# Tuning an antibody against a LuxR-type helix-turn-helix protein

The starting design is an antibody Fv of 229 residues, set against a largely helical patch of an HTH luxR-type domain-containing protein from *Nitrospira* sp.

Target: MGSRITGRERVFRLGPQPTLTLRERLILDGLWSGKSTNQIAEQLGLSLNSIKAVRHRLLRKYQASNAAQLVRAALAHGDLTVV

Starting design: VH: QVQLQQSAAELARPGASVKMSCKASGYTLTGLLIHWVKQRPGQGLEWIGYILFSSGLTEYNQNFKDKTTLTADKSSSTAYMQLNSLTSEDSAVYYCARENLRDEQAYWGQGTLVTVSA VL: DIVLTQSPASLAVSLGQRATISCRASESVTLDGRTDLNWFQQTPGQPPKLLIYGGSNLASGVPARFSGSGSGTDFSLNIHPMEEDDTAMYFCQQTYSSRPTFGGGTKLEIK

Structure prediction before any mutation:
Amino acid sequence: MGSRITGRERVFRLGPQPTLTLRERLILDGLWSGKSTNQIAEQLGLSLNSIKAVRHRLLRKYQASNAAQLVRAALAHGDLTVV
Amino acid sequence: QVQLQQSAAELARPGASVKMSCKASGYTLTGLLIHWVKQRPGQGLEWIGYILFSSGLTEYNQNFKDKTTLTADKSSSTAYMQLNSLTSEDSAVYYCARENLRDEQAYWGQGTLVTVSA
Amino acid sequence: DIVLTQSPASLAVSLGQRATISCRASESVTLDGRTDLNWFQQTPGQPPKLLIYGGSNLASGVPARFSGSGSGTDFSLNIHPMEEDDTAMYFCQQTYSSRPTFGGGTKLEIK
């Protein structure tokens, strides 16, 4: 890249697009829509421990360390949409 | 006892629409998700899509997105599938299958036969 | 979508012998020791019946002569000993994706 840099740049590396299980898909959608962990658990009929375990797997699959990185990666892949 | 009872066979003409039902009984609706599957005579199984009863959330196989509409009525514990613009390629048995996200057991309805003829 | 390829398409097995049906996935359906690959039996005019879930776990009420094995992309359903009631179509299914897919099926008959 031969262009000049006029300010600070942040470089984000997007990993490969993951394949999501149904539980992972549904929990990711719940998180994106602003539902609390309790609300997701009630809606899906899952325990809080199950939600936490799936969140951990989602973080791993998107190569994310926290929820903000998870959402950014999912949006970049088109796995979430802004309406 | 969990049961999925599907509506009766449909005989339809090309270009028409049919709407079939899948009534869930013996289970709470919390975490209840209904898949729909197509099977043409002598052929394999094709996944159409699912609907989650609690929210009405759906996901469709792209091949069926313009062909089908999935809905659910919580008050009657019934999921519905509408097939539009029928052709002979839509002649098949259509199954509903329950997935309960807690226990992952598969349970299938008896199927609804759709026959499309001129 | 994850493509499941079953082989053979048709199989005839003598009563009492072993039947083996294979299913290959286009990408792994195993993560962290969890396998999302199921086997179904279907007799004519009936809905599919679950035989094996999670690659190798026997579904409730299924006889022990059915067994499943494999991980990752390569899976097998074994029936031993073969009995008359086992004449049916057999399908593998993956649920690793939120968009499940099925194998093309294997017709199993008594030789």

H: and L: mark the antibody's heavy and light chains, each numbered sequentially; residues without a prefix belong to the target. H:Leu33, H:Tyr50 and H:Leu101 gather around Leu22, with the last two also covering Leu26. H:Leu52 and H:Leu101 rest on Leu44, while CDR-L3 pairs its backbone with Leu20 and Thr21.

Every structure and outcome here comes from computation, with nothing measured at the bench. Each candidate is built on, and compared with, the best design so far: the template.

## 1. Across the heavy chain

Problem: What do H:T30I, H:S54L, H:E99H and H:A106I do together?

Solution: The predicted effect is strongly positive, and all four enter the template. Local contacts hardly explain it: H:Leu54 gives up serine's hydrogen bond to the Gln43 backbone, H:His99 eases off Leu22, H:Ile30 only grazes the target and H:Ile106 stays clear. Elsewhere, L:Leu31 meets Arg57, and L:Asp32 switches its salt bridge from Arg60 to Arg57. Removing an acid beside hydrophobic Leu22 may help.

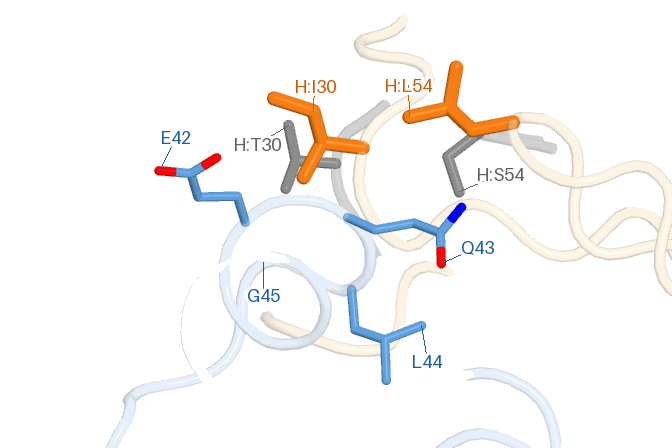
H:T30I and H:S54L near Glu42, Gln43, Leu44 and Gly45, with old side chains gray, new ones orange and target residues blue. Here and below, any dashes link polar atoms that lie close in one sampled model; only those that persist from model to model count as bonds in the text.

## 2. CDR-H2 and CDR-L3

Problem: How do H:L54F, H:S55N and L:S98N fare?

Solution: They are predicted to be tolerated, with no real change, so the template stays. H:Phe54 lies more firmly on Gln43, H:Asn55 hydrogen-bonds to Asp29, and L:Asn98 keeps serine's contacts with Leu20 and Arg25. Losing the salt bridge from H:Glu104 to Arg23 may offset the gains.

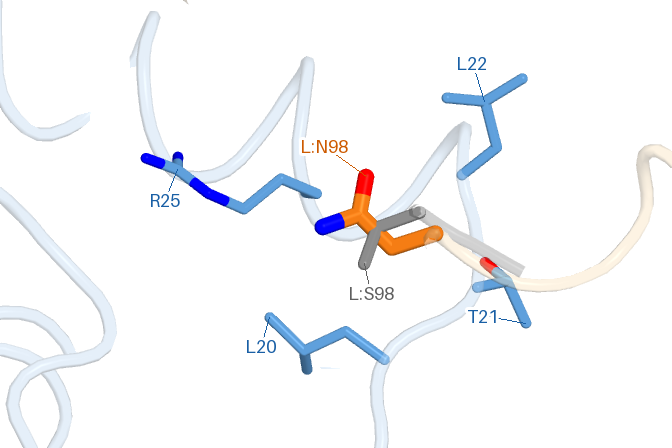
L:S98N beside Leu20, Thr21, Leu22 and Arg25.

## 3. Revisiting heavy-chain positions

Problem: What follows from H:I30T, H:L54S, H:H99D and L:S98N?

Solution: This candidate scores far below the template. The restored H:Thr30 and H:Ser54 only brush the target, and H:Asp99 returns an acid to the vicinity of Leu22. L:Asn98 adds contact with Leu22, but H:Tyr50 leaves Leu26, H:Glu104 leaves Arg23 and L:Leu31 leaves Arg57. Since L:S98N also appears in neutral candidate 2, the heavy-chain mutations are likelier causes.

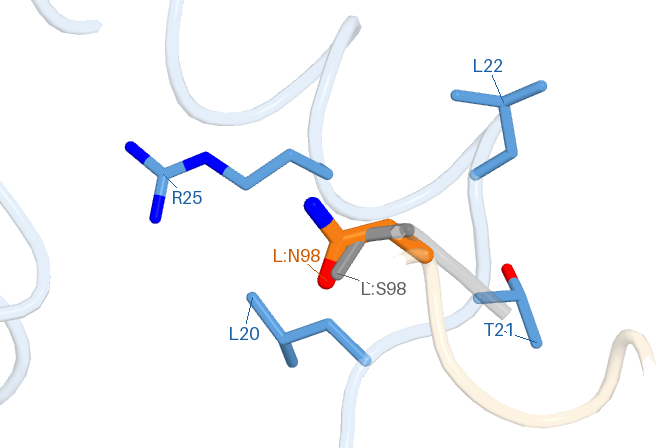
L:S98N with Leu20, Thr21, Leu22 and Arg25.

## 4. Light-chain charges

Problem: What happens with L:D32G, L:R34S and L:S98H?

Solution: The prediction is essentially unchanged, and the template stands. L:Gly32 forfeits the salt bridge to Arg57, while L:Ser34 removes both packing and a like charge next to Arg23; these effects may cancel. L:His98 keeps the backbone bond to Leu20 and adds packing there.

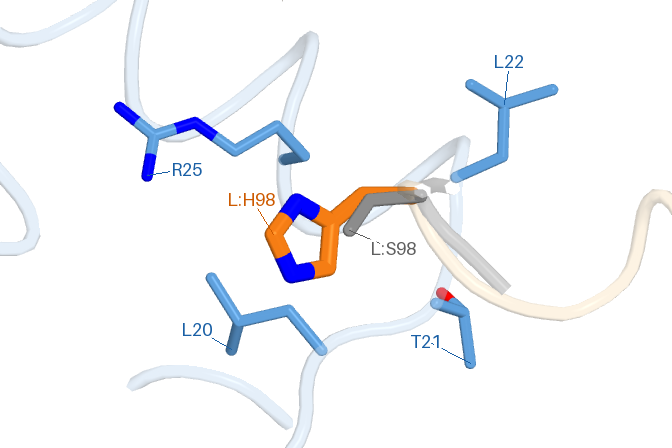
L:S98H next to Leu20, Thr21, Leu22 and Arg25.

## 5. Around Arg23 and Thr21

Problem: Do H:E104Y, L:L31S, L:R34Q and L:Y96N suit this surface?

Solution: The set is predicted to be severely damaging. H:Tyr104 replaces the Arg23 salt bridge with a hydrogen bond and packing. The smaller, polar L:Ser31, L:Gln34 and L:Asn96 release Arg57, Arg23 and Thr21 respectively, probably leaving too little light-chain surface engaged.

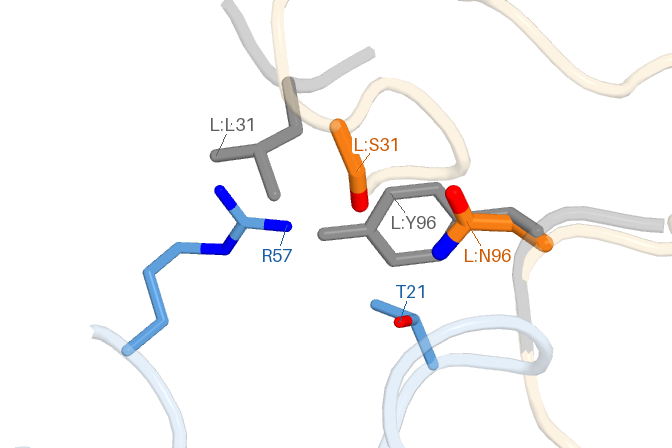
L:Y96N and L:L31S near Thr21 and Arg57.

## 6. CDR-H1 and CDR-L3

Problem: What comes of H:G31N, L:T95K and L:S97R?

Solution: The predicted effect is strongly negative. H:Asn31 keeps glycine's backbone bond to Gln43 and adds contacts with Leu44 and Gly45, while L:Arg97 reaches Thr19. However, H:Leu33 and the L:Tyr96 backbone both let go of Leu22, and L:Asp32 loses Arg57. L:Lys95 also puts a charge near Leu22, and extra cations may sit poorly against this arginine-rich patch.

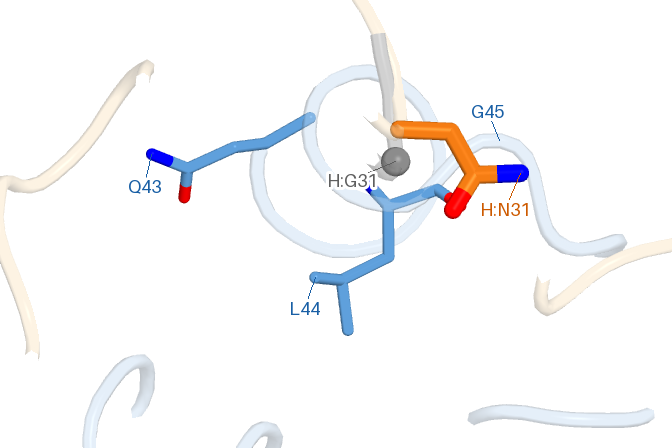
H:G31N alongside Gln43, Leu44 and Gly45.

## 7. Leucines and basic residues

Problem: How does the complex respond to H:L33A, H:L54H, H:L57R and L:S98R?

Solution: It scores far below the template, and no reliable binding arrangement emerges. In the template, H:Leu33 covers Leu22 and Leu26, H:Leu54 skims Gln43, H:Leu57 rests on Asp29 and L:Ser98 touches Arg25. Alanine could leave a cavity and L:Arg98 could repel Arg25, but both ideas are conjecture.

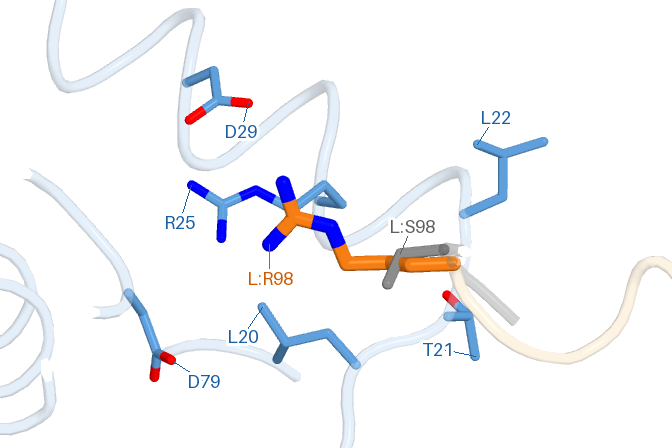
L:S98R laid onto the template's pose, near Leu20, Leu22, Arg25 and Asp29.

## 8. CDR-H3 and the light chain

Problem: What is the effect of H:H99W, L:D32G and L:S98N?

Solution: They are predicted to be highly damaging, and the antibody's placement becomes uncertain. Both light-chain mutations appear separately in neutral candidates, which casts suspicion on H:Trp99 without isolating it. Its large ring may not fit where histidine just grazes Leu22.

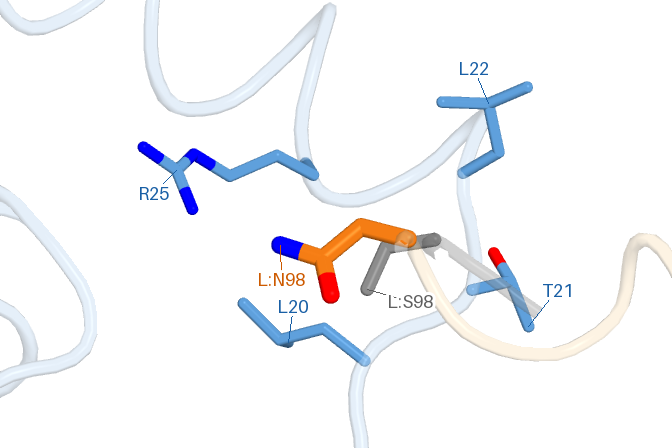
L:S98N shown with Leu20, Thr21, Leu22 and Arg25.

## 9. Four loops

Problem: Where do H:L32V, H:F53M, H:R102K and L:S98A lead?

Solution: They are predicted to be advantageous and join the template. The mutated sites reveal little: heavy positions 32 and 53 stay off the target, H:Lys102 skims Gly45 and Leu46 as arginine does, and L:Ala98 preserves serine's contacts. The benefit may be indirect, since H:Glu59 gains a salt bridge to Arg25 and H:Leu54 settles on Gln43, although H:Glu104 loses Arg23.

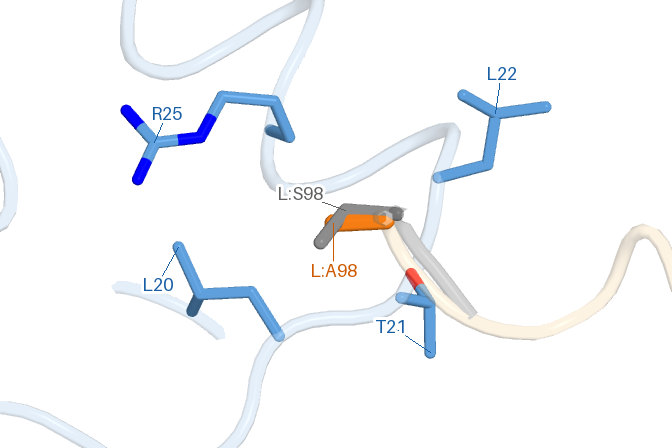
L:S98A beside Leu20, Thr21, Leu22 and Arg25.

## 10. Two tyrosines and CDR-H2

Problem: How do H:Y50N, H:L54I, H:E59D and L:Y96S compare?

Solution: The candidate scores below the template. H:Asn50 cannot cover Leu22 and Leu26 as the ring does, the shorter H:Asp59 loses the Arg25 salt bridge, and L:Ser96 no longer presses on Thr21. H:Ile54 holds Gln43, so the shortened side chains are the more plausible cost.

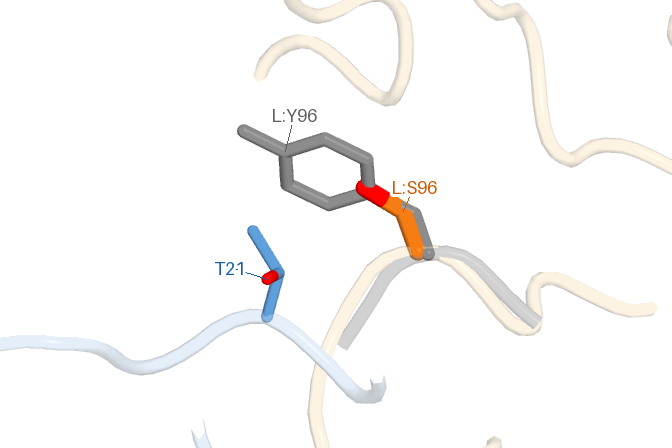
L:Y96S next to Thr21.

## 11. Hydrophobic swaps

Problem: What about H:L33M, L:Y96V and L:S97W?

Solution: The predicted effect is negative. H:Met33 retains Leu22 and Leu26, and L:Trp97 spreads over Thr19, Leu20 and Thr21, far beyond serine's light touch. That apparently fails to compensate as L:Val96 loses Thr21, H:Glu59 loses Arg25 and L:Leu31 loses Arg57.

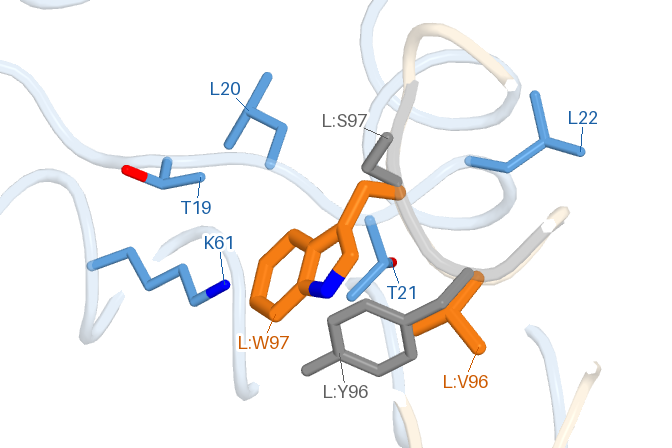
L:S97W and L:Y96V by Thr19, Leu20, Thr21 and Leu22.

## 12. Near Arg25 and Thr21

Problem: What do H:E59Y, L:Y96L and L:S97G bring?

Solution: This combination scores above the template and replaces it. H:Tyr59 trades a salt bridge for packing on Arg25, a natural partner for an aromatic ring. L:Leu96 preserves both the Thr21 contact and the backbone bond to Leu22. L:Gly97 makes only glancing contact, like serine, but may let the loop relax. H:Glu104 also regains Arg23.

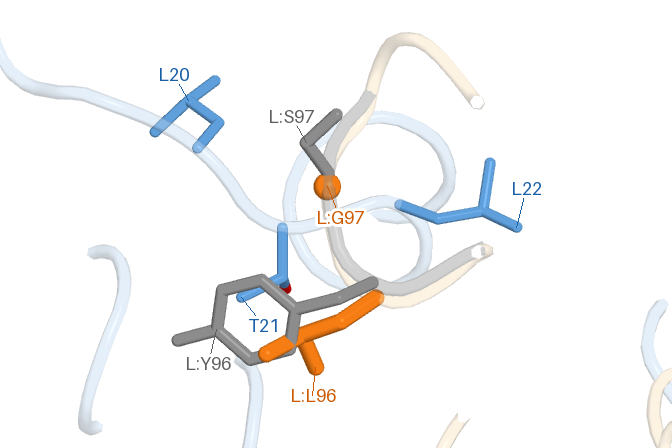
L:Y96L and L:S97G against Leu20, Thr21 and Leu22.

## 13. Light-chain loops

Problem: How do L:R34Y, L:L96V, L:G97N and L:A98Y play out?

Solution: The predicted effect is sharply negative. L:Tyr98 lies against Leu20, Leu22 and Arg25, yet the backbone bonds from positions 96 and 98 both vanish, suggesting a displaced CDR-L3. L:Val96 and L:Asn97 make only faint contact, L:Tyr34 leaves Arg23, and the Arg57 salt bridge breaks.

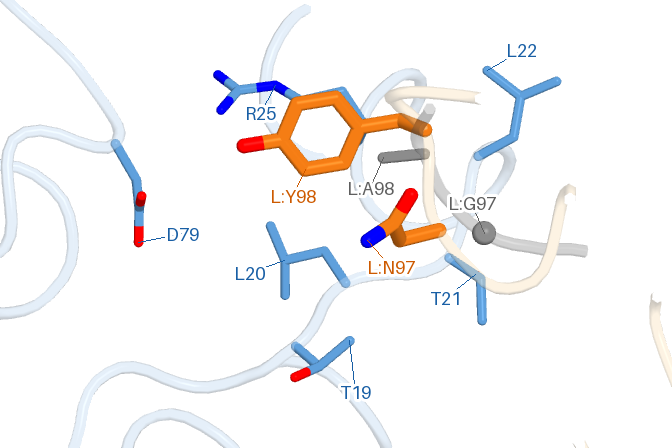
L:A98Y and L:G97N near Leu20, Thr21, Leu22 and Arg25.

## 14. Amides and aromatics

Problem: What results from H:S55N, H:L57Q, H:L101W and L:G97F?

Solution: They are predicted to be damaging. H:Asn55 hydrogen-bonds to Gln43, H:Gln57 stays on Asp29 and L:Phe97 reaches Thr19. H:Trp101 extends to Leu46 and bonds to the Leu44 backbone, but loses leucine's backbone bond to Arg23. H:Glu104 and L:Arg34 also release Arg23, and H:Leu33 leaves Leu26, so the added bulk may unseat neighbors.

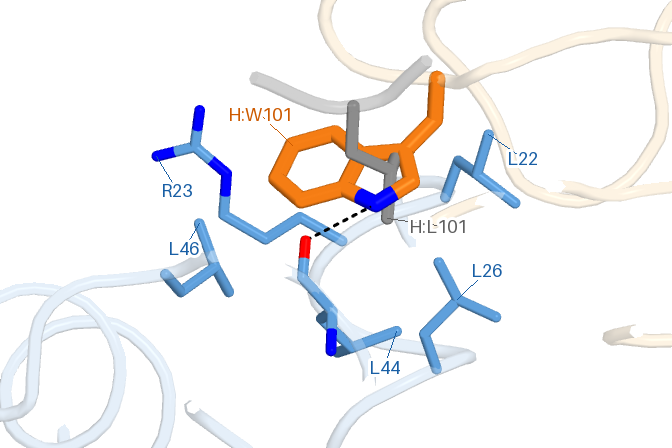
H:L101W among Leu22, Arg23, Leu26, Leu44 and Leu46.

## 15. Rings in the heavy chain

Problem: How are H:L33W, H:Y50H and H:L54Y received?

Solution: The trio scores far below the template. H:Tyr54 gains contact with Gln43, but H:His50 hardly reaches Leu22 or Leu26, and H:Trp33 abandons Leu22 for Leu44. H:Leu101 loses Arg23, Leu26 and Leu44, as though tryptophan crowds it out.

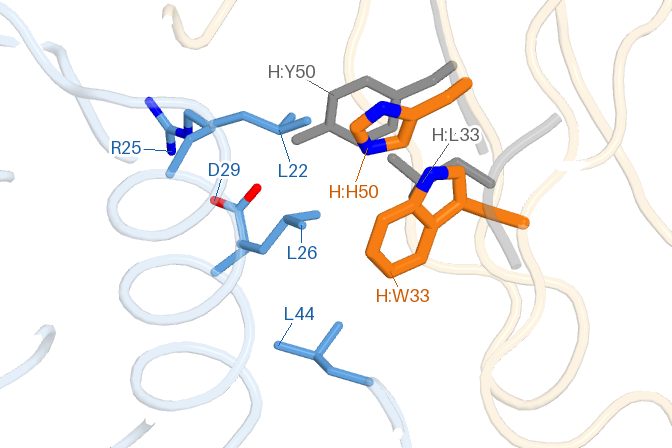
H:Y50H and H:L33W facing Leu22, Leu26 and Leu44.

## 16. Tyrosines on both chains

Problem: What changes with H:Y50N, H:Y59S, L:D32Y and L:G97I?

Solution: The predicted effect is negative. L:Tyr32 exchanges its predecessor's salt bridge for packing on Thr21 and Arg57, and L:Ile97 reaches Thr19. These gains probably cannot replace the heavy-chain rings, whose substitutes fall away from Leu22, Leu26 and Arg25.

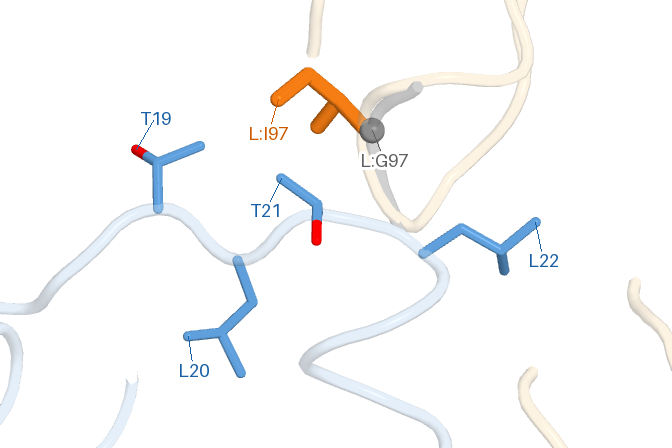
L:G97I beside Thr19, Leu20, Thr21 and Leu22.

## 17. Serine and isoleucines

Problem: How do H:Y59S, L:L96I and L:G97I perform?

Solution: They score below the template. H:Ser59 loses Arg25, L:Ile97 again reaches Thr19, and L:Arg34 comes off Arg23. L:Ile96 keeps the backbone bond but loses Thr21, hinting that branching close to the backbone fits this spot less well.

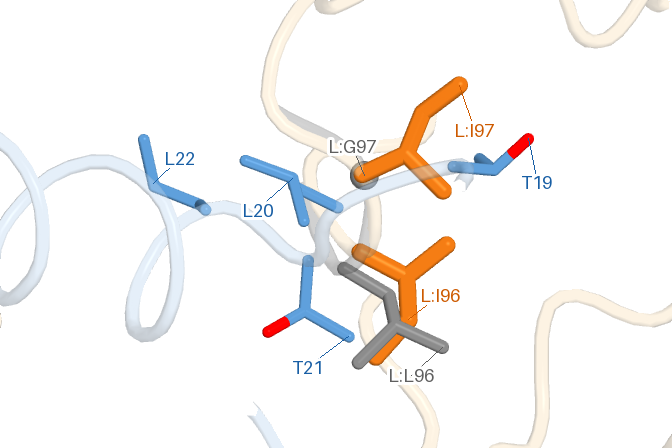
L:G97I and L:L96I with Thr19, Leu20, Thr21 and Leu22.

## The resulting design

Candidate 12 is the overall best, scoring far above the start with a confidently predicted interface. It carries H:T30I, H:L32V, H:F53M, H:S54L, H:E59Y, H:E99H, H:R102K, H:A106I, L:Y96L, L:S97G and L:S98A.

Final design: VH: QVQLQQSAAELARPGASVKMSCKASGYTLIGVLIHWVKQRPGQGLEWIGYILMLSGLTYYNQNFKDKTTLTADKSSSTAYMQLNSLTSEDSAVYYCARHNLKDEQIYWGQGTLVTVSA VL: DIVLTQSPASLAVSLGQRATISCRASESVTLDGRTDLNWFQQTPGQPPKLLIYGGSNLASGVPARFSGSGSGTDFSLNIHPMEEDDTAMYFCQQTLGARPTFGGGTKLEIK

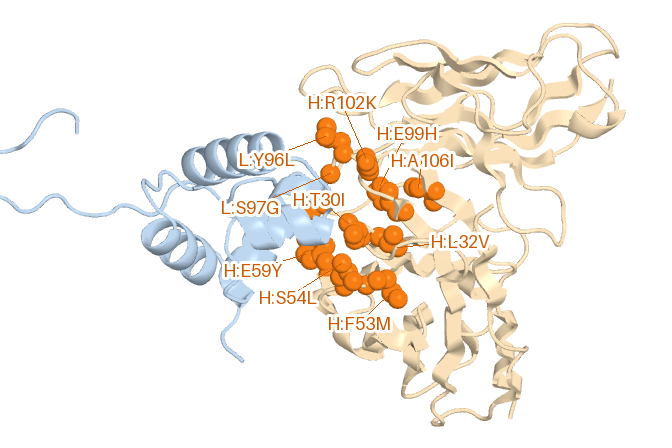
The final complex, with the target pale blue, the binder pale orange and side chains that differ from the start as orange spheres.

## What this target wants

Mutations always arrive in groups, so preferences at single positions are inferences. The predictions favor a snug hydrophobic cover for Leu22, Leu26 and Leu44, supplied by H:Leu33, H:Tyr50, H:Leu52 and H:Leu101. Backbone hydrogen bonds frame it: H:Gly31 to Gln43, H:Leu101 to Arg23, L:Leu96 to Leu22 and L:Ala98 to Leu20.

In CDR-L3, they favor leucine or tyrosine at 96 to reach Thr21, glycine or serine at 97, and a modest side chain at 98. Arg25 suits tyrosine or glutamate at heavy position 59. The acids H:Glu104 and L:Asp32 complement Arg23 and Arg57, though each salt bridge can be lost without a predicted net penalty.

The predictions argue against shrinking H:Tyr50 or H:Tyr59, placing tryptophan at heavy positions 33, 99 or 101, enlarging light position 97, and adding positive charge to CDR-L3. Extra contacts at the rim tend not to pay when the central packing or backbone bonds give way.